Designing a minibinder against a Sulfitobacter nucleotidyltransferase domain

A phenylalanine on a helix marks this site on the nucleotidyltransferase domain-containing protein of Sulfitobacter litoralis. A proline, a methionine and arginines share its helix, and aspartates lie on nearby strands and loops.

Target sequence: MRDKPQKTKRIDLPSEVKDLVQLCKSEMQAVEVWLFGSRARGDHRPDSDYDLLAVVPDDAPEGIDTPMAAFELRRRSKAHADLLTGRMSEVVNACDVPDTLSYIVAHEGIRIDS

Starting binder, 78 residues: SEKRKELARLLRMVNRYIRMGANPVLKKELEKRGIKIETLEDLEELYKIAKEKYEKGEISKKVYENVEFFLEFFKELQ

Computed backbone of the complex, before any changes:
């Protein structure tokens, strides 16, 4: 039997960021959480925020992935992070459209919710 | 202050939402007008633009409501 885990690069994450990832999964029903931006590219400054995208199922309840919900989760975790959200189909449909968040994550993102 | 730090973080989130969103209409309009989202007044202008674009069918209801929310939330945090 061949077991090939998906390529998820290991990034040392602050405990507050790990907590935020778990909140995304438990409270927003996120099925994926992606790191993007300078921390994913490795060209960050030591004090750079963690840029996160939480991907939720298309059928997740309305209101669960709003900017308010994301901002409040980030505040509760106290993470030095910026949290954005997207529905699965929106993310997939835009991953080949330059200048979108989906495109950036598709090209530089590191999955961190494993 | 802690409040001012959270307001700045909210504005960064708004800028990311607009600049990296799948709907480039608001991004292009802000660039045309030279607006950087840095103050409450900038966010009020963004809301006016979003309302106009929504009424013309150029942005979705979801995008318009998110912009309305950014303005309301900023006012609550102030």
């Amino acid at each position: 039997m061949r077991d090939k885990p998906q390529k998820t690069k290991r990034i040392d994450l602050p405990s507050e960021v790990k907590d935020l990832v778990q909140l995304c999964k438990s409270e927003m029903q996120a099925v994926e959480v992606w790191l993007f931006g300078s921390r994913a590219r490795g060209d960050h400054r030591p004090d750079s925020d963690y840029d996160l995208l939480a991907v939720v199922p298309d059928d997740a309840p309305e209101g669960i992935d709003t900017p308010m919900a994301a901002f409040e989760l980030r505040r509760r975790s106290k993470a030095h992070a910026d949290l954005l959200t997207g529905r699965m189909s929106e993310v997939v449909n835009a991953c080949d459209v330059p200048d979108t968040l989906s495109y950036i994550v598709a090209h530089e993102g590191i999955r961190i919710d494993s | 202050s802690e409040k001012r730090k959270e307001l700045a973080r909210l504005l960064r989130m708004v800028n990311r939402y607009i600049r990296m969103g799948a709907n480039p209409v608001l991004k292009k309009e802000l660039e045309k007008r030279g607006i950087k989202i840095e103050t409450l007044e900038d966010l009020e202008e963004l809301y006016k633009i979003a309302k106009e674009k929504y009424e013309k069918g150029e942005i979705s209801k979801k995008v318009y409501e998110n912009v309305e929310f950014f303005l309301e939330f900023f006012k609550e945090l102030q």

All structures and outcomes here come from computation, and none from measurement. Every substitution is made in the binder, and each variant is built on, and compared with, the running best.

The first variant changes methionine 13 to glutamate. Met13, in helix 1, rests against the target's Pro67 and Phe71. The predicted loss is large, and the binder can no longer be placed reliably. A carboxylate is probably too costly to bury against these nonpolar rings.

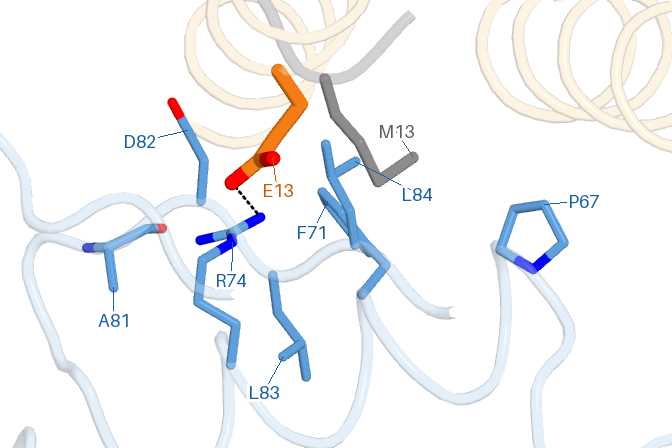
Methionine 13 to glutamate near the target's Pro67 and Phe71, with the old side chain gray, the new one orange and target residues blue. Dashes in these pictures mark polar contacts in a single prediction; some don't hold up in repeat predictions, and the text doesn't count them.

In helix 4, phenylalanine 69 to tryptophan replaces a ring that touches the target's Met68. This is predicted to be strongly beneficial, and it becomes the running best. Trp69 reaches the target's Pro67 and Phe71 as well as Met68, although the binder's Phe73 gives up Met68. The larger indole likely covers the hydrophobic patch more completely.

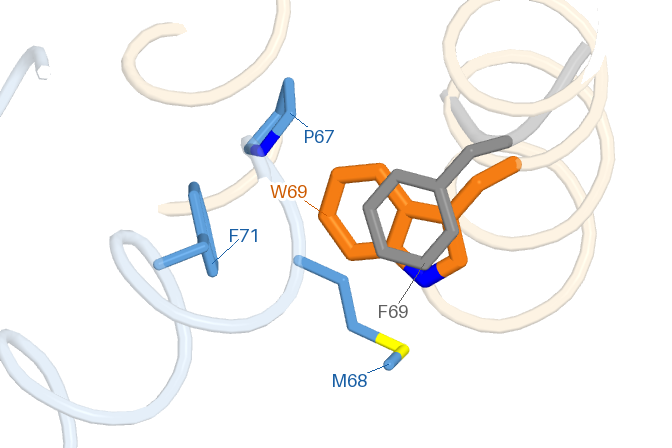
Phenylalanine 69 to tryptophan, with the target's Pro67, Met68 and Phe71.

Next comes lysine 27 to glutamate, in helix 2, where Lys27 hydrogen bonds to the backbone of the target's Asp99. The change is predicted to be neutral and is not kept. Glu27 finds no lasting partner, which suggests that the original bond contributes little.

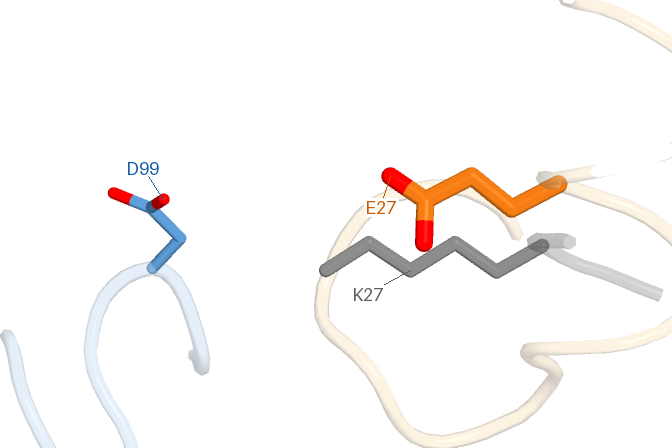
Lysine 27 to glutamate, with the target's Asp99.

Arginine 19 to glutamate is then paired with tryptophan 69 to phenylalanine. Arg19, in helix 1, grazes the target's Asp99, Thr100, Leu101 and Ile104, while Trp69 spans the Pro67 patch. The pair comes out far behind in the prediction. Glu19 only brushes Asp99, and Phe69 touches the target's Thr66 and Met68 but misses Pro67 and Phe71. Undoing the earlier gain could explain this, though an acid near Asp99 may also hurt.

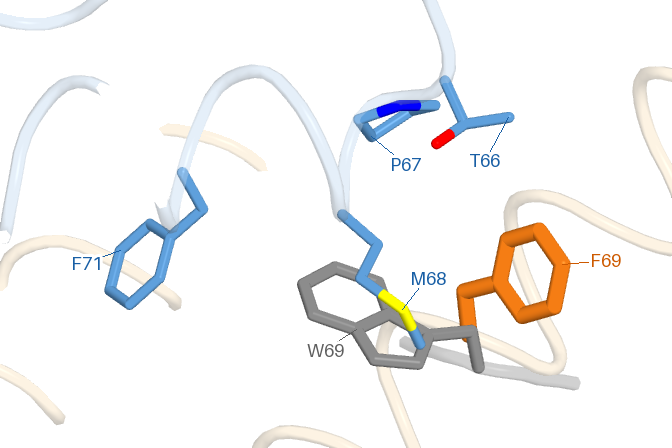
Tryptophan 69 to phenylalanine, with the target's Thr66, Pro67, Met68 and Phe71.

Another variant combines methionine 20 to tyrosine with tryptophan 69 to leucine. Met20, in a loop, lies against the target's Leu101, and Trp69 covers Pro67, Met68 and Phe71. A large predicted loss follows. Tyr20 adds contact with the target's Ile104 and a backbone hydrogen bond to Leu101, but Leu69 reaches only Thr66. Although the binder's Phe73 regains Met68, the missing indole probably outweighs these additions.

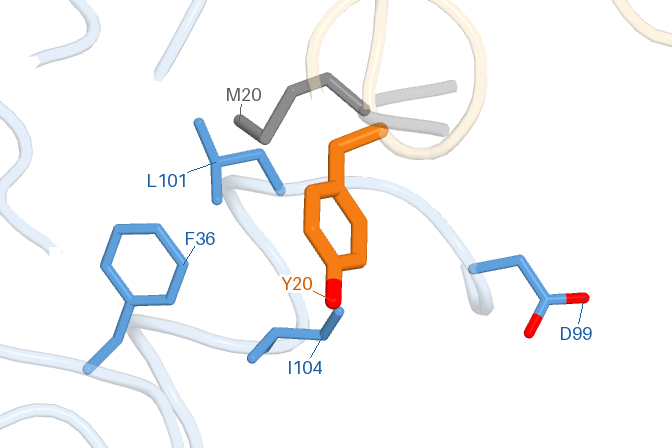
Methionine 20 to tyrosine near the target's Leu101 and Ile104, with the old binder laid onto the new pose.

Phenylalanine 70 to tyrosine adds a hydroxyl to a helix 4 ring that sits against the target's Pro67. This is predicted to be deleterious. Tyr70 keeps that contact and the binder's Lys62 gains a salt bridge to the target's Asp65, but the binder's Met13 and Tyr17 both lose Pro67. The hydroxyl may crowd the cluster around the proline.

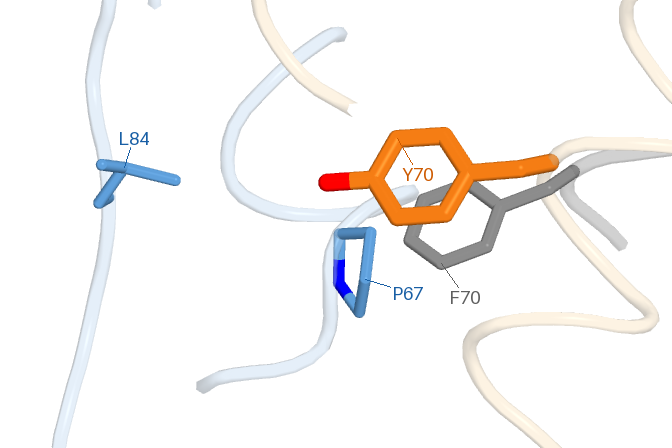
Phenylalanine 70 to tyrosine, with the target's Pro67 and Leu84.

Leucine 10 to lysine, arginine 12 to histidine and phenylalanine 73 to leucine arrive together. Leu10 and Phe73 both touch the target's Phe71, and Arg12 forms salt bridges with its Asp49 and Asp82. The variant falls far behind in the prediction, with no dependable binding arrangement. Both the nonpolar packing and the charge pairing are plausibly disturbed, and their shares cannot be separated here.

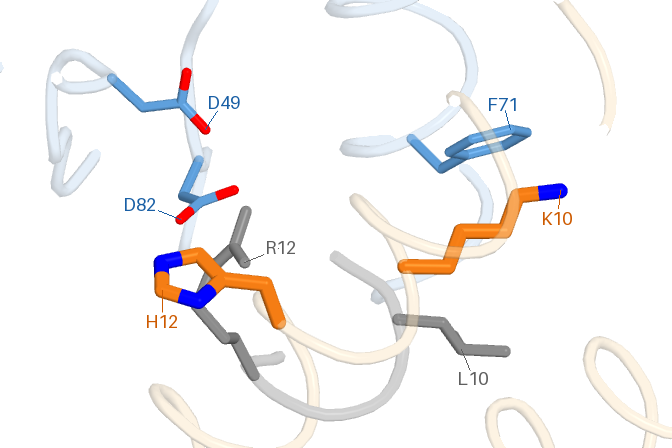
Leucine 10 to lysine and arginine 12 to histidine, with the target's Asp49, Phe71 and Asp82.

In helix 4, lysine 62 to glutamine accompanies asparagine 66 to aspartate. Lys62 lies near the target's Arg87, a like charge, and Asn66 touches its Pro67. The result is a predicted gain, and both substitutions enter the running best. Gln62 skims the target's Thr66, Asp66 stays against Pro67, and the binder's Ala22 now meets the target's Glu90. Relief of repulsion near Arg87 is a reasonable explanation, although neither substitution is tested alone.

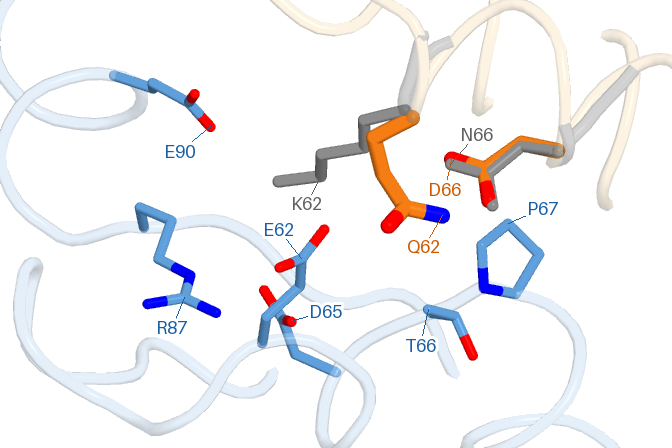
Asparagine 66 to aspartate and lysine 62 to glutamine, with the target's Thr66, Pro67 and Arg87.

The next variant makes methionine 13 to glutamine, alanine 22 to isoleucine and glutamine 62 to lysine. Met13 contacts the target's Pro67 and Phe71, Ala22 in a loop contacts Glu90, and Gln62 lightly touches Thr66. The set is predicted to be strongly deleterious. Gln13 trades its nonpolar contacts for a hydrogen bond to the Pro67 backbone, Ile22 keeps Glu90, and Lys62 grazes the target's Asp65. As with glutamate, polarity at 13 looks costly, though the restored lysine may contribute.

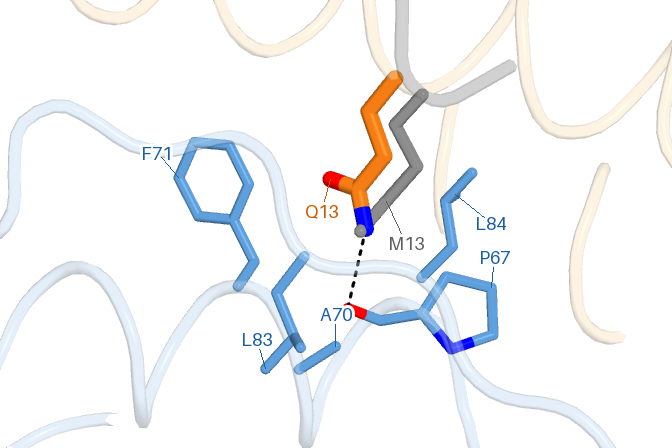
Methionine 13 to glutamine, with the target's Pro67, Ala70 and Phe71.

Glutamate 6 to valine is tried with tryptophan 69 to leucine. Glu6, in helix 1, pairs with the target's Arg74 and touches Phe71, which Trp69 covers along with Pro67 and Met68. The predicted loss is large, and no trustworthy complex emerges. Valine cannot form a salt bridge and leucine is much smaller than tryptophan, so either could be responsible.

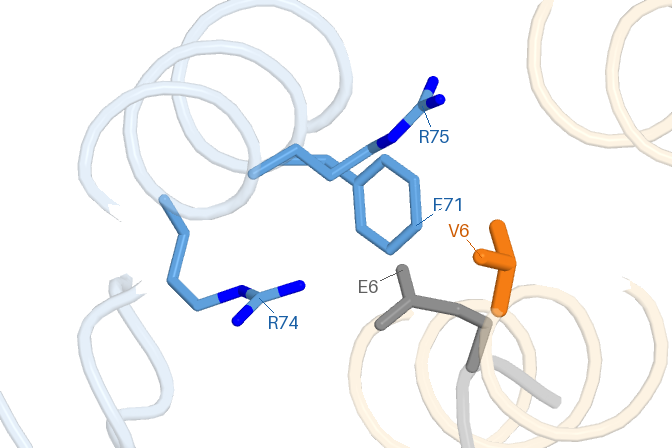
Glutamate 6 to valine, with the target's Phe71, Arg74 and Arg75.

Tyrosine 17 to proline, glutamine 62 to leucine and phenylalanine 73 to arginine alter residues that touch the target's Pro67, Thr66 (lightly) and Phe71, respectively. This variant comes out well behind in the prediction, by a large margin. Pro17 has no stable contact, Leu62 meets the target's Glu62, and Arg73 keeps Phe71 but brings positive charge near the target's Arg75. The binder's Glu6 and Arg9 lose Phe71, and its Ala22 loses Glu90. Proline may distort helix 1, and repulsion at 73 may add to the cost.

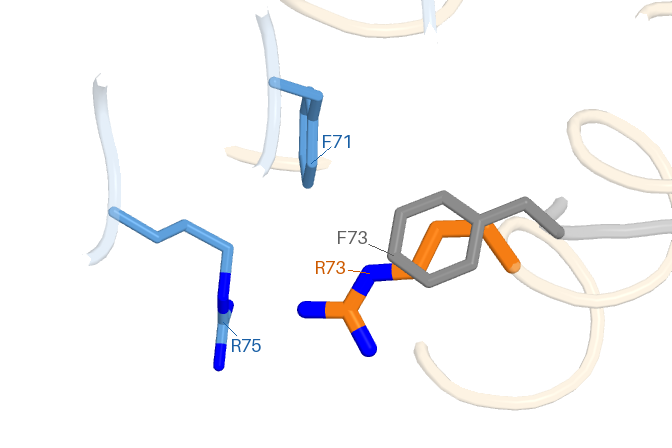
Phenylalanine 73 to arginine, with the target's Phe71 and Arg75.

Tyrosine 17 to tryptophan and aspartate 66 to asparagine both change neighbours of the target's Pro67. The prediction is essentially unchanged, and the running best stays. Both new residues still touch the proline. Unless opposing effects cancel, position 17 accepts a larger ring and the charge at 66 matters little, which would point to Gln62 as the source of the earlier paired gain.

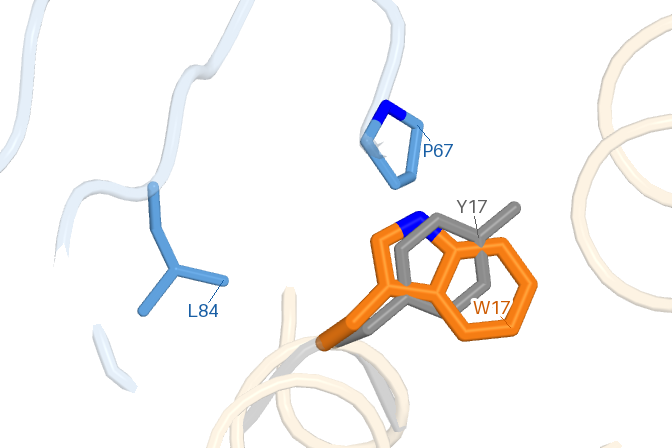
Tyrosine 17 to tryptophan, with the target's Pro67 and Leu84.

Arginine 19 to methionine, proline 24 to lysine and phenylalanine 73 to glutamate come next. Arg19 now makes a backbone-to-backbone hydrogen bond with the target's Leu101, Pro24 in helix 2 has no regular partner, and Phe73 touches Phe71. The combination is predicted to be beneficial and becomes the running best. Met19 keeps the backbone bond, Lys24 also lacks a partner, and the binder's Glu6 loses Phe71. Glu73 exchanges ring contact for a salt bridge with the target's Arg75. That pairing is the most visible explanation, but the credit belongs to the set.

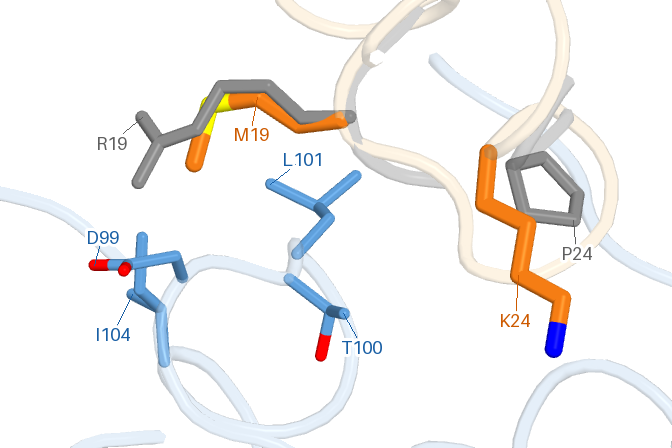
Arginine 19 to methionine and proline 24 to lysine, with the target's Asp99, Thr100, Leu101 and Ile104.

A further variant has glutamate 6 to threonine, arginine 16 to lysine and aspartate 66 to arginine. Glu6 pairs with the target's Arg74 and Arg75, and Asp66 touches Pro67. Arg16, in helix 1, bridges to the target's Asp51 and Asp82 while lying against Phe36 and Leu84. The outcome is a predicted loss. Thr6 touches Phe71 but forms no salt bridge, Lys16 loses only Phe36, and the binder's Glu73 parts from Arg75. Arg66 gains a salt bridge to the target's Glu90, and the binder's Tyr17 gains hydrogen bonds to Thr85. These apparently fail to offset the lost pairing with the target's arginines and Met13's loss of Pro67.

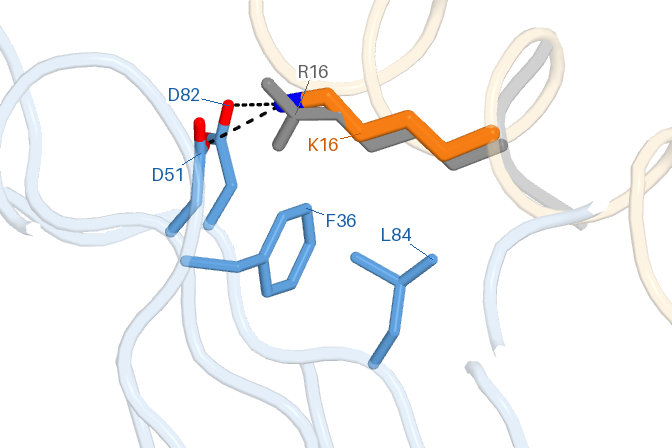
Arginine 16 to lysine, with the target's Phe36, Asp51, Asp82 and Leu84.

Glycine 21 to alanine adds a methyl group in a loop that only skirts the target's Ala94 and Thr100. It is predicted to be neutral and is not carried forward. Ala21 makes the same faint contacts. The binder's Arg9 loses its bonds to the target's Ala81 and Asp82, and the contacts do not explain why this costs so little.

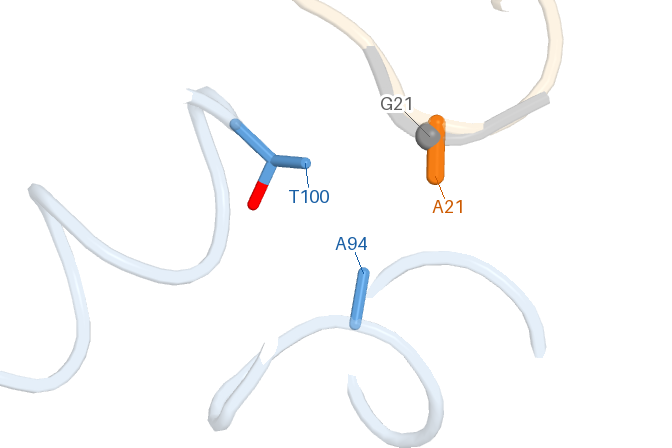
Glycine 21 to alanine, with the target's Ala94 and Thr100.

Leucine 10 to lysine now appears alone, replacing a side chain set against the target's Phe71. It comes out far behind in the prediction. Lys10 scarcely reaches the ring, and in the binder Arg9 loses Phe71, Met13 loses Pro67 and Glu6 loses Arg75. A charge here seems to unsettle much of helix 1, and could alone account for the earlier loss involving this substitution.

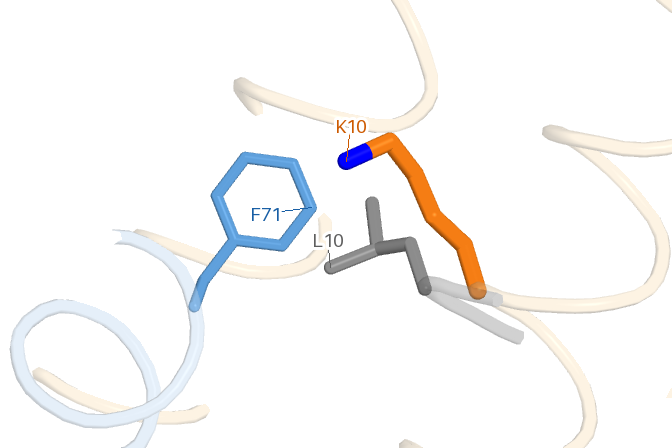
Leucine 10 to lysine, with the target's Phe71.

Arginine 12 to isoleucine, methionine 19 to leucine and phenylalanine 70 to asparagine are made together. Arg12 pairs with the target's Asp49 and Asp82, Met19 bonds to Leu101 through its backbone, and Phe70 touches Pro67. The variant is predicted to be strongly deleterious, and its position on the target is uncertain. Removing both salt bridges and an aromatic contact is a likely cause, though no substitution is isolated.

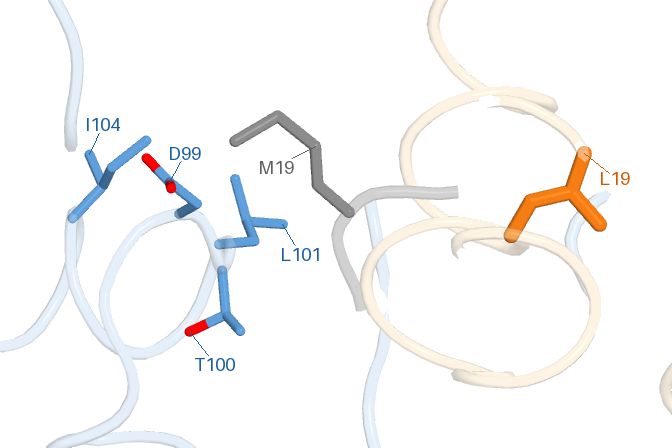
Methionine 19 to leucine near the target's Asp99 and Leu101, with the variant laid onto the earlier design's pose.

The overall best design carries Met19, Lys24, Gln62, Asp66, Trp69 and Glu73. It comes out far ahead of the start in the prediction, with a confidently modelled interface.

Final binder: SEKRKELARLLRMVNRYIMMGANKVLKKELEKRGIKIETLEDLEELYKIAKEKYEKGEISKQVYEDVEWFLEEFKELQ

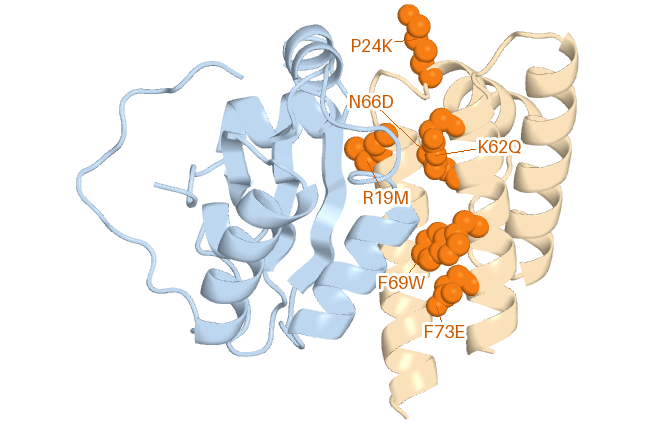
The whole final complex, with the target pale blue, the binder pale orange and side chains that differ from the start as orange spheres.

The predictions favor, above all, close nonpolar cover of the target's Pro67, Met68 and Phe71. The binder supplies this with tryptophan at 69, leucine at 10, methionine at 13 and phenylalanine at 70, each supported by a single substitution. Position 17 appears to accept tyrosine or tryptophan.

Around that patch, the predictions favor complementary charge, although this evidence comes from combined substitutions. The binder's Glu6 and Glu73 face the target's Arg74 and Arg75, while its Arg9, Arg12 and Arg16 face the acidic group of Asp49, Asp51 and Asp82. Neutral glutamine appears preferable to lysine at 62, near the target's Arg87. Binder positions 21 and 27 seem more forgiving.

The changes to avoid, by these predictions, are charge at 10, polarity at 13, a hydroxyl on the ring at 70 and a smaller side chain at 69. Proline within helix 1 and positive charge beside the target's Arg75 are also suspect.